User: The target is glutathione S-transferase from Magnaporthaceae.
Target sequence: MAPFATIYAYPDNPRVKRAQVIAALNGLELHVPGPDEWQFGVANQAPEWKAKFPLGKVPAMETADGLRVTEGGAICAHIAGSGPLADQLLGKTVAERSLVWRWSLFADSELVGSVIPVLIGYVFKLAPANPAAHDAAAAGLQRALVALDAEFKDGKAFLVGDKLSMADVMVGGALFFAAGFMLDEEMAKAAPNVVKYMAGLSTIPEIKNVFGEWKPTAVRIPKE
Starting nanobody, numbered sequentially along the chain: QVQLVESGGGLVQAGGSLRLSCTASGRTGGIVGMAWFRQAPGKEREFLATVLFIDGSIYYMDSVKGRFTISRDKGKNTVYLQMDSLKPEDTAVYYCTAVQGFIPPKQYWGQGTQVTVSS

Modelled complex:
Amino acid sequence: MAPFATIYAYPDNPRVKRAQVIAALNGLELHVPGPDEWQFGVANQAPEWKAKFPLGKVPAMETADGLRVTEGGAICAHIAGSGPLADQLLGKTVAERSLVWRWSLFADSELVGSVIPVLIGYVFKLAPANPAAHDAAAAGLQRALVALDAEFKDGKAFLVGDKLSMADVMVGGALFFAAGFMLDEEMAKAAPNVVKYMAGLSTIPEIKNVFGEWKPTAVRIPKE
Amino acid sequence: QVQLVESGGGLVQAGGSLRLSCTASGRTGGIVGMAWFRQAPGKEREFLATVLFIDGSIYYMDSVKGRFTISRDKGKNTVYLQMDSLKPEDTAVYYCTAVQGFIPPKQYWGQGTQVTVSS
């Protein structure tokens, strides 16, 4: 039986994890080639691969029926719209669809985007430590968390409506990523509603199976 | 395991050029970036240039920007450092590094290649 789609990625790509959650919610099978089948850094630069995906970047999806989709959010949206939970995951009304889009963009721009600049020097150690970049990342992430915390002041369980949507998977995935190194226990104390929200999300089997338990790092990755 | 082998070092006159290469071999799937560092005698190892395989981003230390160029052999785990307008101060052992995986990443280093710039 052919999978619904193949997603090409580098190992442990957090954007692919979000797609895997959405696929599981819709009962869709994804094939994510391992390094023995498809070698990131080599295969995505081959001419025949770039004929399909001209930027040579990952994640990149090819569906069983030949659709090619790049951009992590677009990949997630296509998977969300391809199964029985499409209306729940993408939003049923114009207003709900707008909010799902809003939070999906927020996840990548305000959450993931705040911490990307510190990856090269602090996570990969392929550049010197940059304390100014570290300070900016912490400030940007904290600002985004405070804004997100305010969204949950009424105790709601999900970002859009009363059911899990793609907004929650996109935001949740970004928070799982940031919790590994920048979103520490100290920062989490300023966002108690987000902590409660993530505890609730972590009980959902499809999220738990892919992301595990959400746990802010005890201490933020050191600035120096 | 990933092994890194640098080559292209040697003796060159001030104002001259050298091209270093570094090839990653072994279990190289999942390398997310490669970089060049150098270490002069009695000094700490210093960053020079990086290419990220994730998105193609390139970064340089300010003091070598415009003189040094990092590039990647298309579709391979080989990177080059083109060093132009060399100065005696560039004399050092030049090291290649590669990072594999994302969280937690694992970093590998080559044995180094000597570059000596005579006045």

Reply: All structures and binding effects here are computed predictions, not measurements.

User: Say we put V99A and Q107H into the binder's CDR3. Gain, loss, or no real change?

Reply: A predicted gain, so this becomes the template. Q107 has a hydrogen bond to the backbone of target K125. H107 instead bonds to the backbone of V123 and F124, and rests against F124 and K125. A99 keeps valine's contacts with target F124 and L126, while binder A35 now reaches L126. The smaller side chain and the ring may allow a closer fit, though their shares can't be separated.

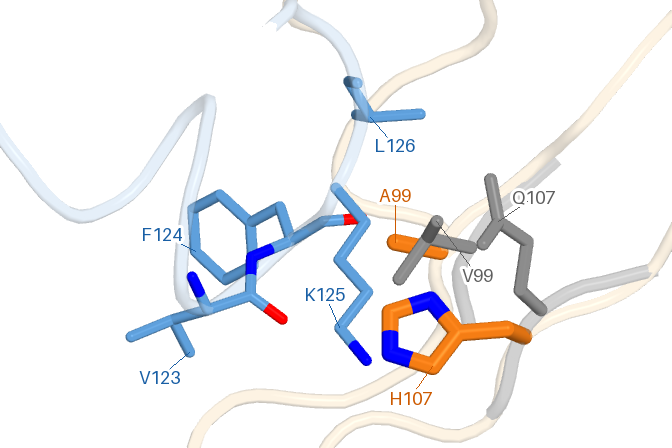
Q107H and V99A beside target V123, F124, K125 and L126, with old side chains gray, new ones orange and target residues blue. Throughout, dashed lines are the polar contacts of just the one model drawn; the description keeps to bonds found in a majority of the models.

User: With G29N and T97A, would the binder hold on more firmly?

Reply: No, about as firmly in the prediction, so the template stays. In CDR1, G29 has no stable contact, whereas N29 lies against target P11 and P35. CDR3 position 97 only grazes target L126 either way. The added contacts bring no evident net benefit.

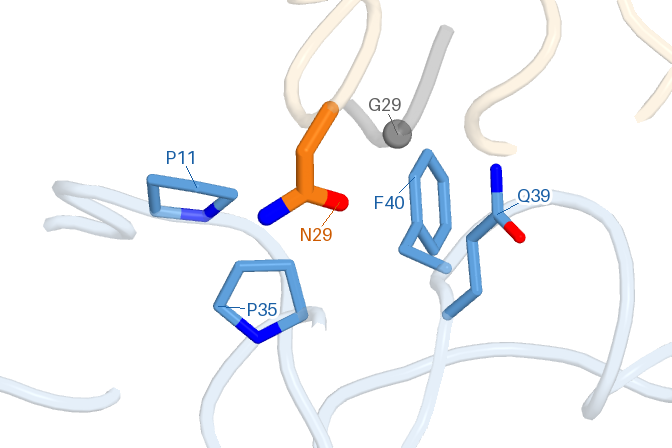
G29N near target P11, P35, Q39 and F40.

User: How does a variant with I31F and G33L fare against the template?

Reply: It is predicted to fare far worse. In the template's CDR1, I31 brushes target F40 and G33 brushes L126. The variant has no reliable modelled placement, so its contacts are unknown. Both replacements add bulk, and a light contact need not mean there is room to fill.

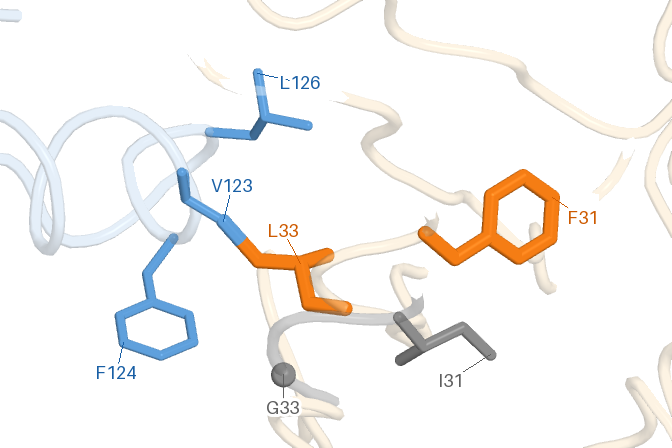
G33L and I31F, shown with target V123, F124 and L126.

User: Does the binder gain or lose affinity with A98N and A99W?

Reply: It loses a great deal of predicted affinity, and no dependable complex emerges. In the template's CDR3, A98 hardly meets target L126, while A99 sits against F124 and L126. Tryptophan may be too large for that spot, though the polar N98 could also be responsible.

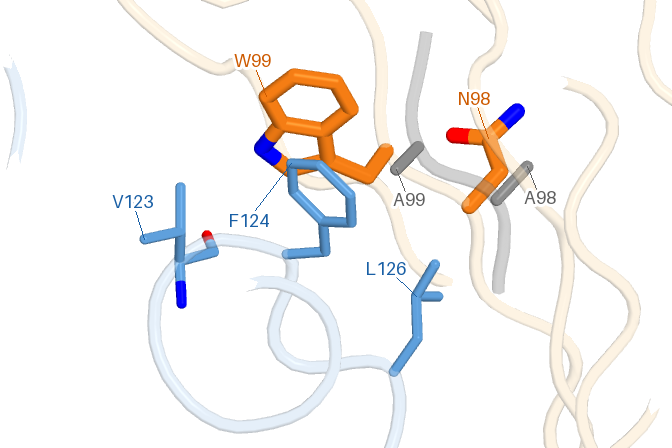
A99W and A98N near target V123, F124 and L126.

User: Do A35M and D55Q hurt or help?

Reply: They hurt predicted binding badly. Binder A35, in CDR1, touches target L126, and D55, in CDR2, just skims K57. The variant cannot be placed with confidence. Methionine might crowd L126, but the loss of the negative charge near K57 is untested on its own.

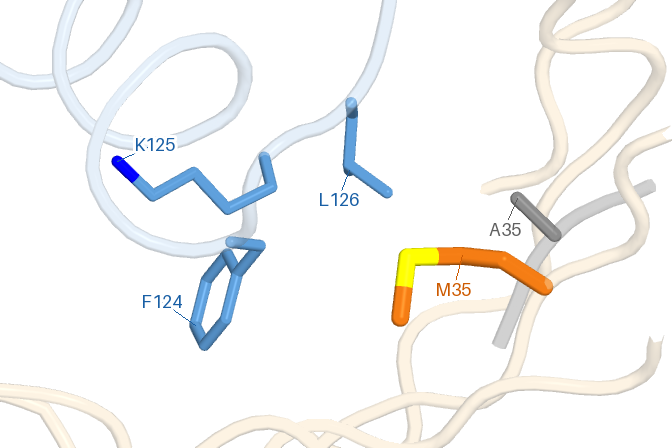
A35M beside target F124, K125 and L126.

User: True or false: I103T and P104N would cost the binder some binding.

Reply: False; it gains predicted binding, and both join the template. In CDR3, I103 lies against target F177 and F181, whereas the smaller, more polar T103 meets P14 and F177. Neither P104 nor N104 makes a lasting contact. Removing proline may let the loop settle differently, but the contacts don't clearly explain the gain, especially as binder K74 comes near the like-charged target K50.

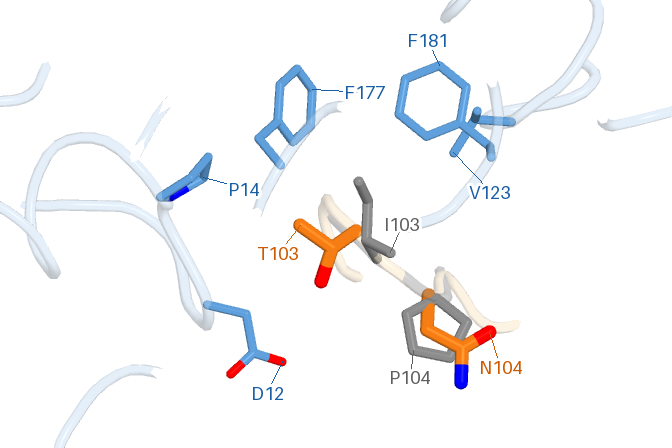
I103T and P104N near target D12, P14, V123, F177 and F181.

User: Suppose we introduce G33A and H107N. Gain, loss, or little change?

Reply: A large predicted loss. N107 keeps the hydrogen bond to target F124's backbone, but lacks histidine's bond to V123 and its packing against F124 and K125. A33, like glycine, only grazes L126, yet its surroundings rearrange: binder T50 trades target L126 for I120, F37 reaches L126, and L52 reaches F124. Both the missing ring and the added methyl group may disturb the fit.

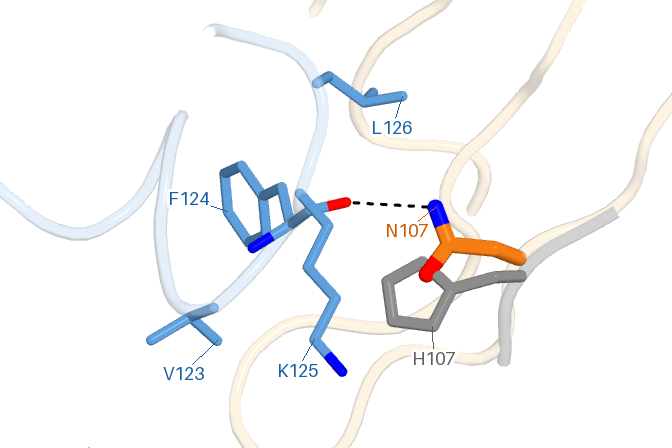
H107N beside target V123, F124, K125 and L126.

User: Would going back with A99V and H107Q give a firmer hold?

Reply: No, a weaker one is predicted. V99 still touches target F124 and L126, but Q107 only brushes K125 and L126, without histidine's hydrogen bonds. Binder A35 loses target L126, and T103 loses P14. This agrees with the first step in favoring A99 and H107 as a pair.

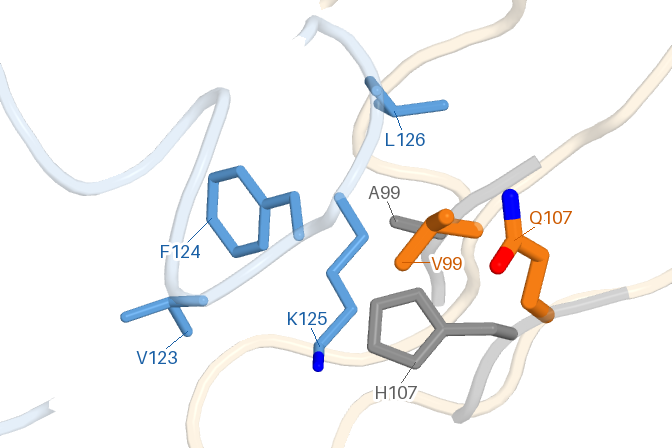
H107Q and A99V beside target V123, F124, K125 and L126.

User: How does the binder fare with A99R and H107R?

Reply: Far worse in the prediction, with no trustworthy arrangement on the target. A99 and H107 normally sit along the target stretch from V123 to L126. Long, positive arginines are probably a poor match for its mostly hydrophobic side chains and its own positive K125.

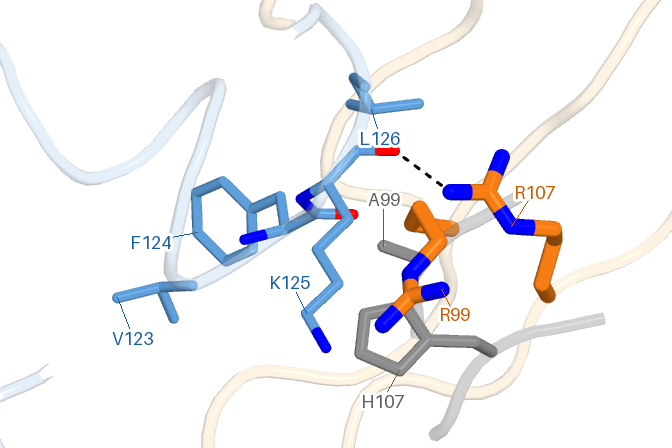
H107R and A99R, shown with target V123, F124, K125 and L126.

User: Is affinity gained or lost with A35V and D55N?

Reply: Much predicted affinity is lost. V35 still meets target L126, while N55 gives up aspartate's faint contact with K57. Binder A99 also loses target F124, and T103 loses P14 and F177. The branched valine may push CDR3 out of place. However, both variants that enlarge A35 also remove D55's charge, so the cause stays open.

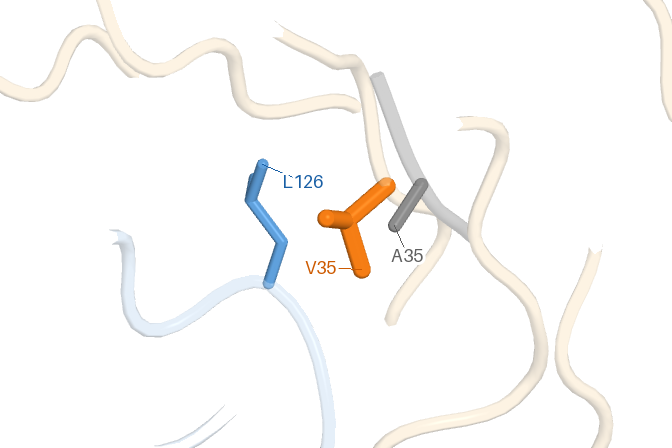
A35V beside target L126.

User: Would F53T and T103F help or hurt?

Reply: They are predicted to hurt greatly. In CDR2, F53 lightly touches target F40, and T53 only skims G41. F103 meets the same target P14 and F177 as threonine, but binder H107 loses its hydrogen bond to V123. A bulky ring at 103 may shift CDR3, or removing F53's ring may unsettle CDR2.

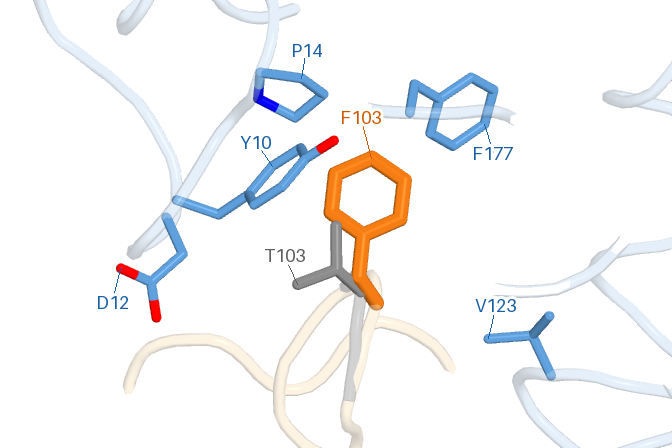
T103F near target Y10, D12, P14, V123 and F177.

User: True or false: V32I and Y59M would weaken binding.

Reply: False; predicted binding improves, and both enter the template. In CDR1, V32 touches target F124, while I32, one carbon larger, spans both F124 and Y10. In CDR2, M59 keeps tyrosine's contact with target I120. Binder T103 loosens from P14. Bridging two aromatic rings with a hydrophobic side chain is a plausible benefit, though M59 may contribute too.

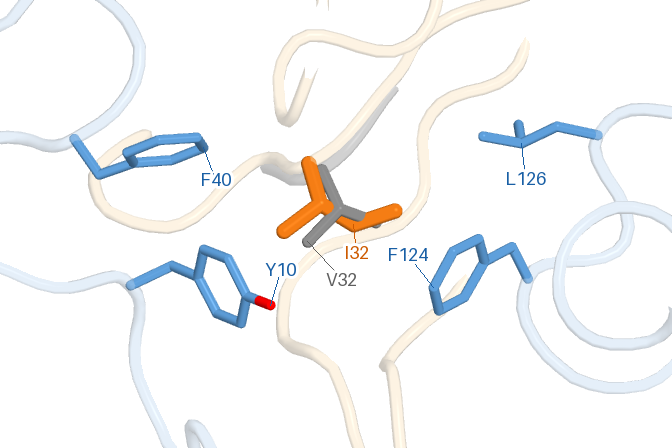
V32I among target Y10, F40, F124 and L126.

User: Say we make T103R and H107N. Gain, loss, or neither?

Reply: A predicted loss. T103 now only grazes target D12, P14 and V123, whereas R103 reaches a hydrogen bond with the backbone of F176. N107 again keeps only the bond to target F124, giving up the V123 bond and the ring's packing. Any benefit from arginine's new bond appears too small to compensate.

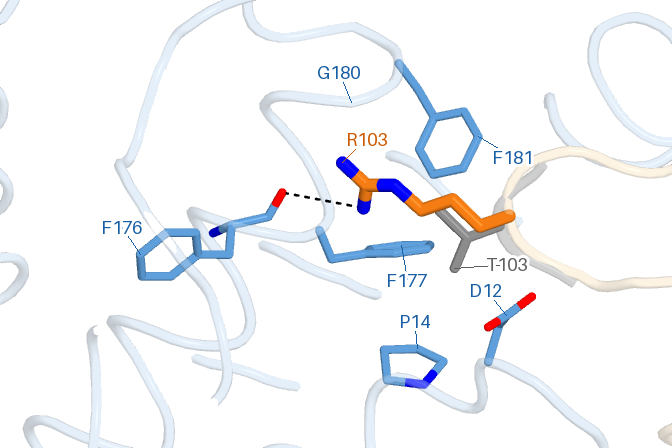
T103R near target D12, P14, F176, F177, G180 and F181.

User: Would I32M and H107F make the binder hold more firmly?

Reply: No, the predicted hold is about the same, and the template is unchanged. M32 keeps target Y10 and F124 and adds F40. F107 still lies against F124 and K125 but cannot make histidine's hydrogen bonds. Binder M59 picks up target A127, and T103 picks up D12. Either the ring supplies much of what 107 offers, or the extra contacts offset the lost bonds.

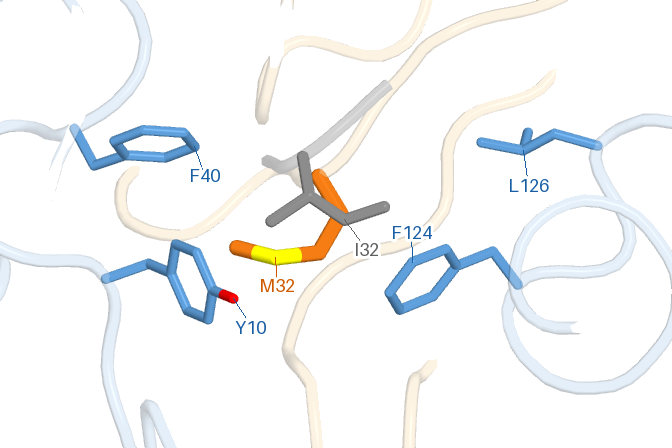
I32M among target Y10, F40, F124 and L126.

User: How does a variant with G101R and F102N compare?

Reply: It is predicted to fare far worse. In CDR3, F102 nestles among target Y10, P14, L119, F124 and F177, whereas N102 touches only P11. R101 meets Y10, where glycine has no consistent contact. The binder shifts: its I32 and I54 lose Y10 and F53 loses F40, while new contacts form at target K125 and L126. A small polar amide probably cannot replace the ring in this hydrophobic pocket, though R101 may add to the disruption.

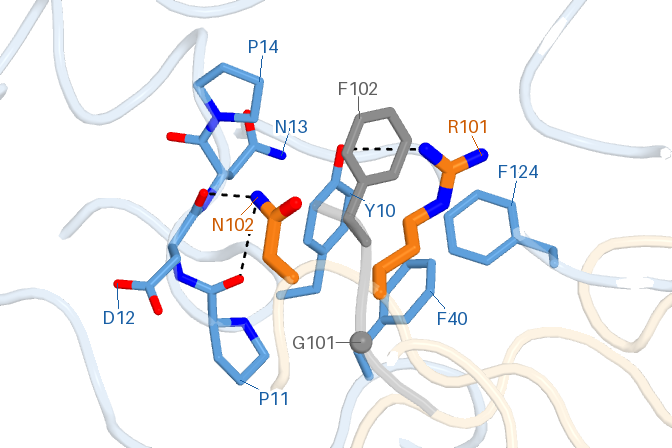
F102N and G101R near target Y10, P11, D12, P14, F40 and F124.

User: Do T50N and L52W gain or lose affinity?

Reply: They lose predicted affinity. In CDR2, N50 keeps threonine's hydrogen bond to the backbone of target L126 but no longer packs against that residue. L52 touches I120, and W52 extends to F124 and L126 as well. Binder I32 also gains target F40, and M59 gains A127. These additions don't explain the loss; perhaps tryptophan crowds the site, or threonine's packing matters more.

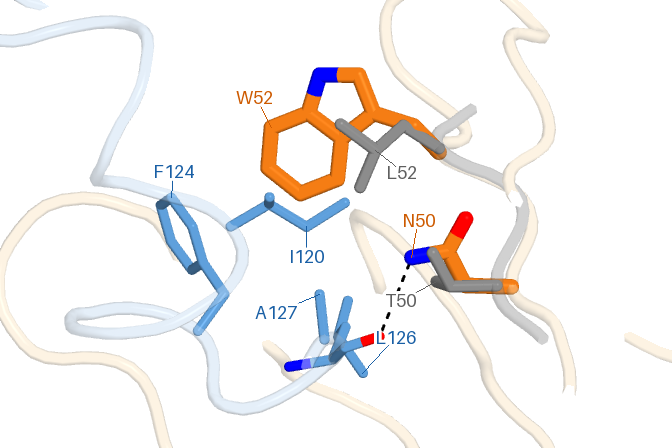
L52W and T50N beside target I120, F124, L126 and A127.

User: On the present template, do G33A and H107N hurt or help?

Reply: They again hurt predicted binding severely. A33 barely reaches target L126, and N107 retains only its bond to F124. Binder F37 gains L126, T50 gains I120, L52 moves from I120 to F124, and A99 loses F124. The loss is larger than when H107N accompanies T103R, which suggests that G33A does harm without proving it.

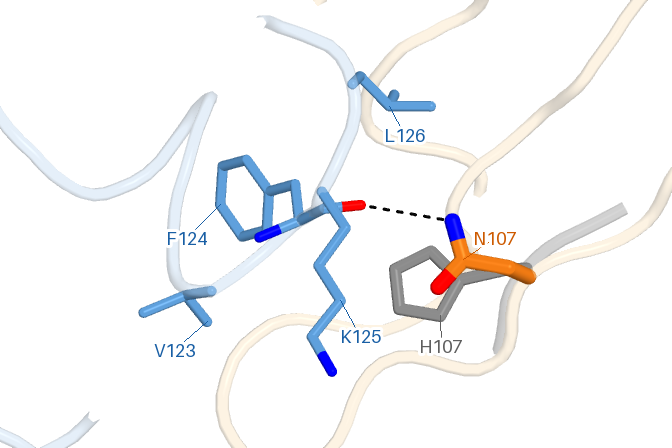
H107N, shown with target V123, F124, K125 and L126.

User: Which design comes out best, and what does this target want?

Reply: The best carries V32I, Y59M, V99A, I103T, P104N and Q107H. It is predicted to bind far better than the start, with a confidently modelled interface.
Its sequence: QVQLVESGGGLVQAGGSLRLSCTASGRTGGIIGMAWFRQAPGKEREFLATVLFIDGSIMYMDSVKGRFTISRDKGKNTVYLQMDSLKPEDTAVYYCTAAQGFTNPKHYWGQGTQVTVSS

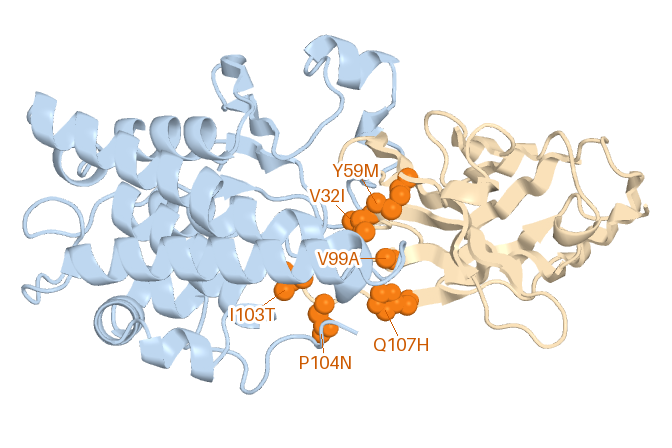
The whole final complex, with the target pale blue, the binder pale orange and side chains that differ from the start as orange spheres.

The predictions favor close hydrophobic packing around target Y10, I120, F124 and L126, supported by hydrogen bonds to the target's backbone. On the binder, they favor aromatic F102 in the pocket beside target F177, and a ring at 107 against F124 and K125, with histidine also bonding to V123 and F124. A medium-sized hydrophobic residue at 32 bridges Y10 and F124. Binder T50 bonds to and packs against target L126, while L52 and M59 cover I120. Binder F47, I54 and P105 add packing that no step tests.

The predictions also favor keeping binder G33, A35 and A99 small, along with the T103 and N104 pair. Since every replacement comes with a partner, these preferences are inferences. They argue against bulk or positive charge next to target L126, an amide at 102 or 107, and adding contacts at the expense of those that already seat the binder.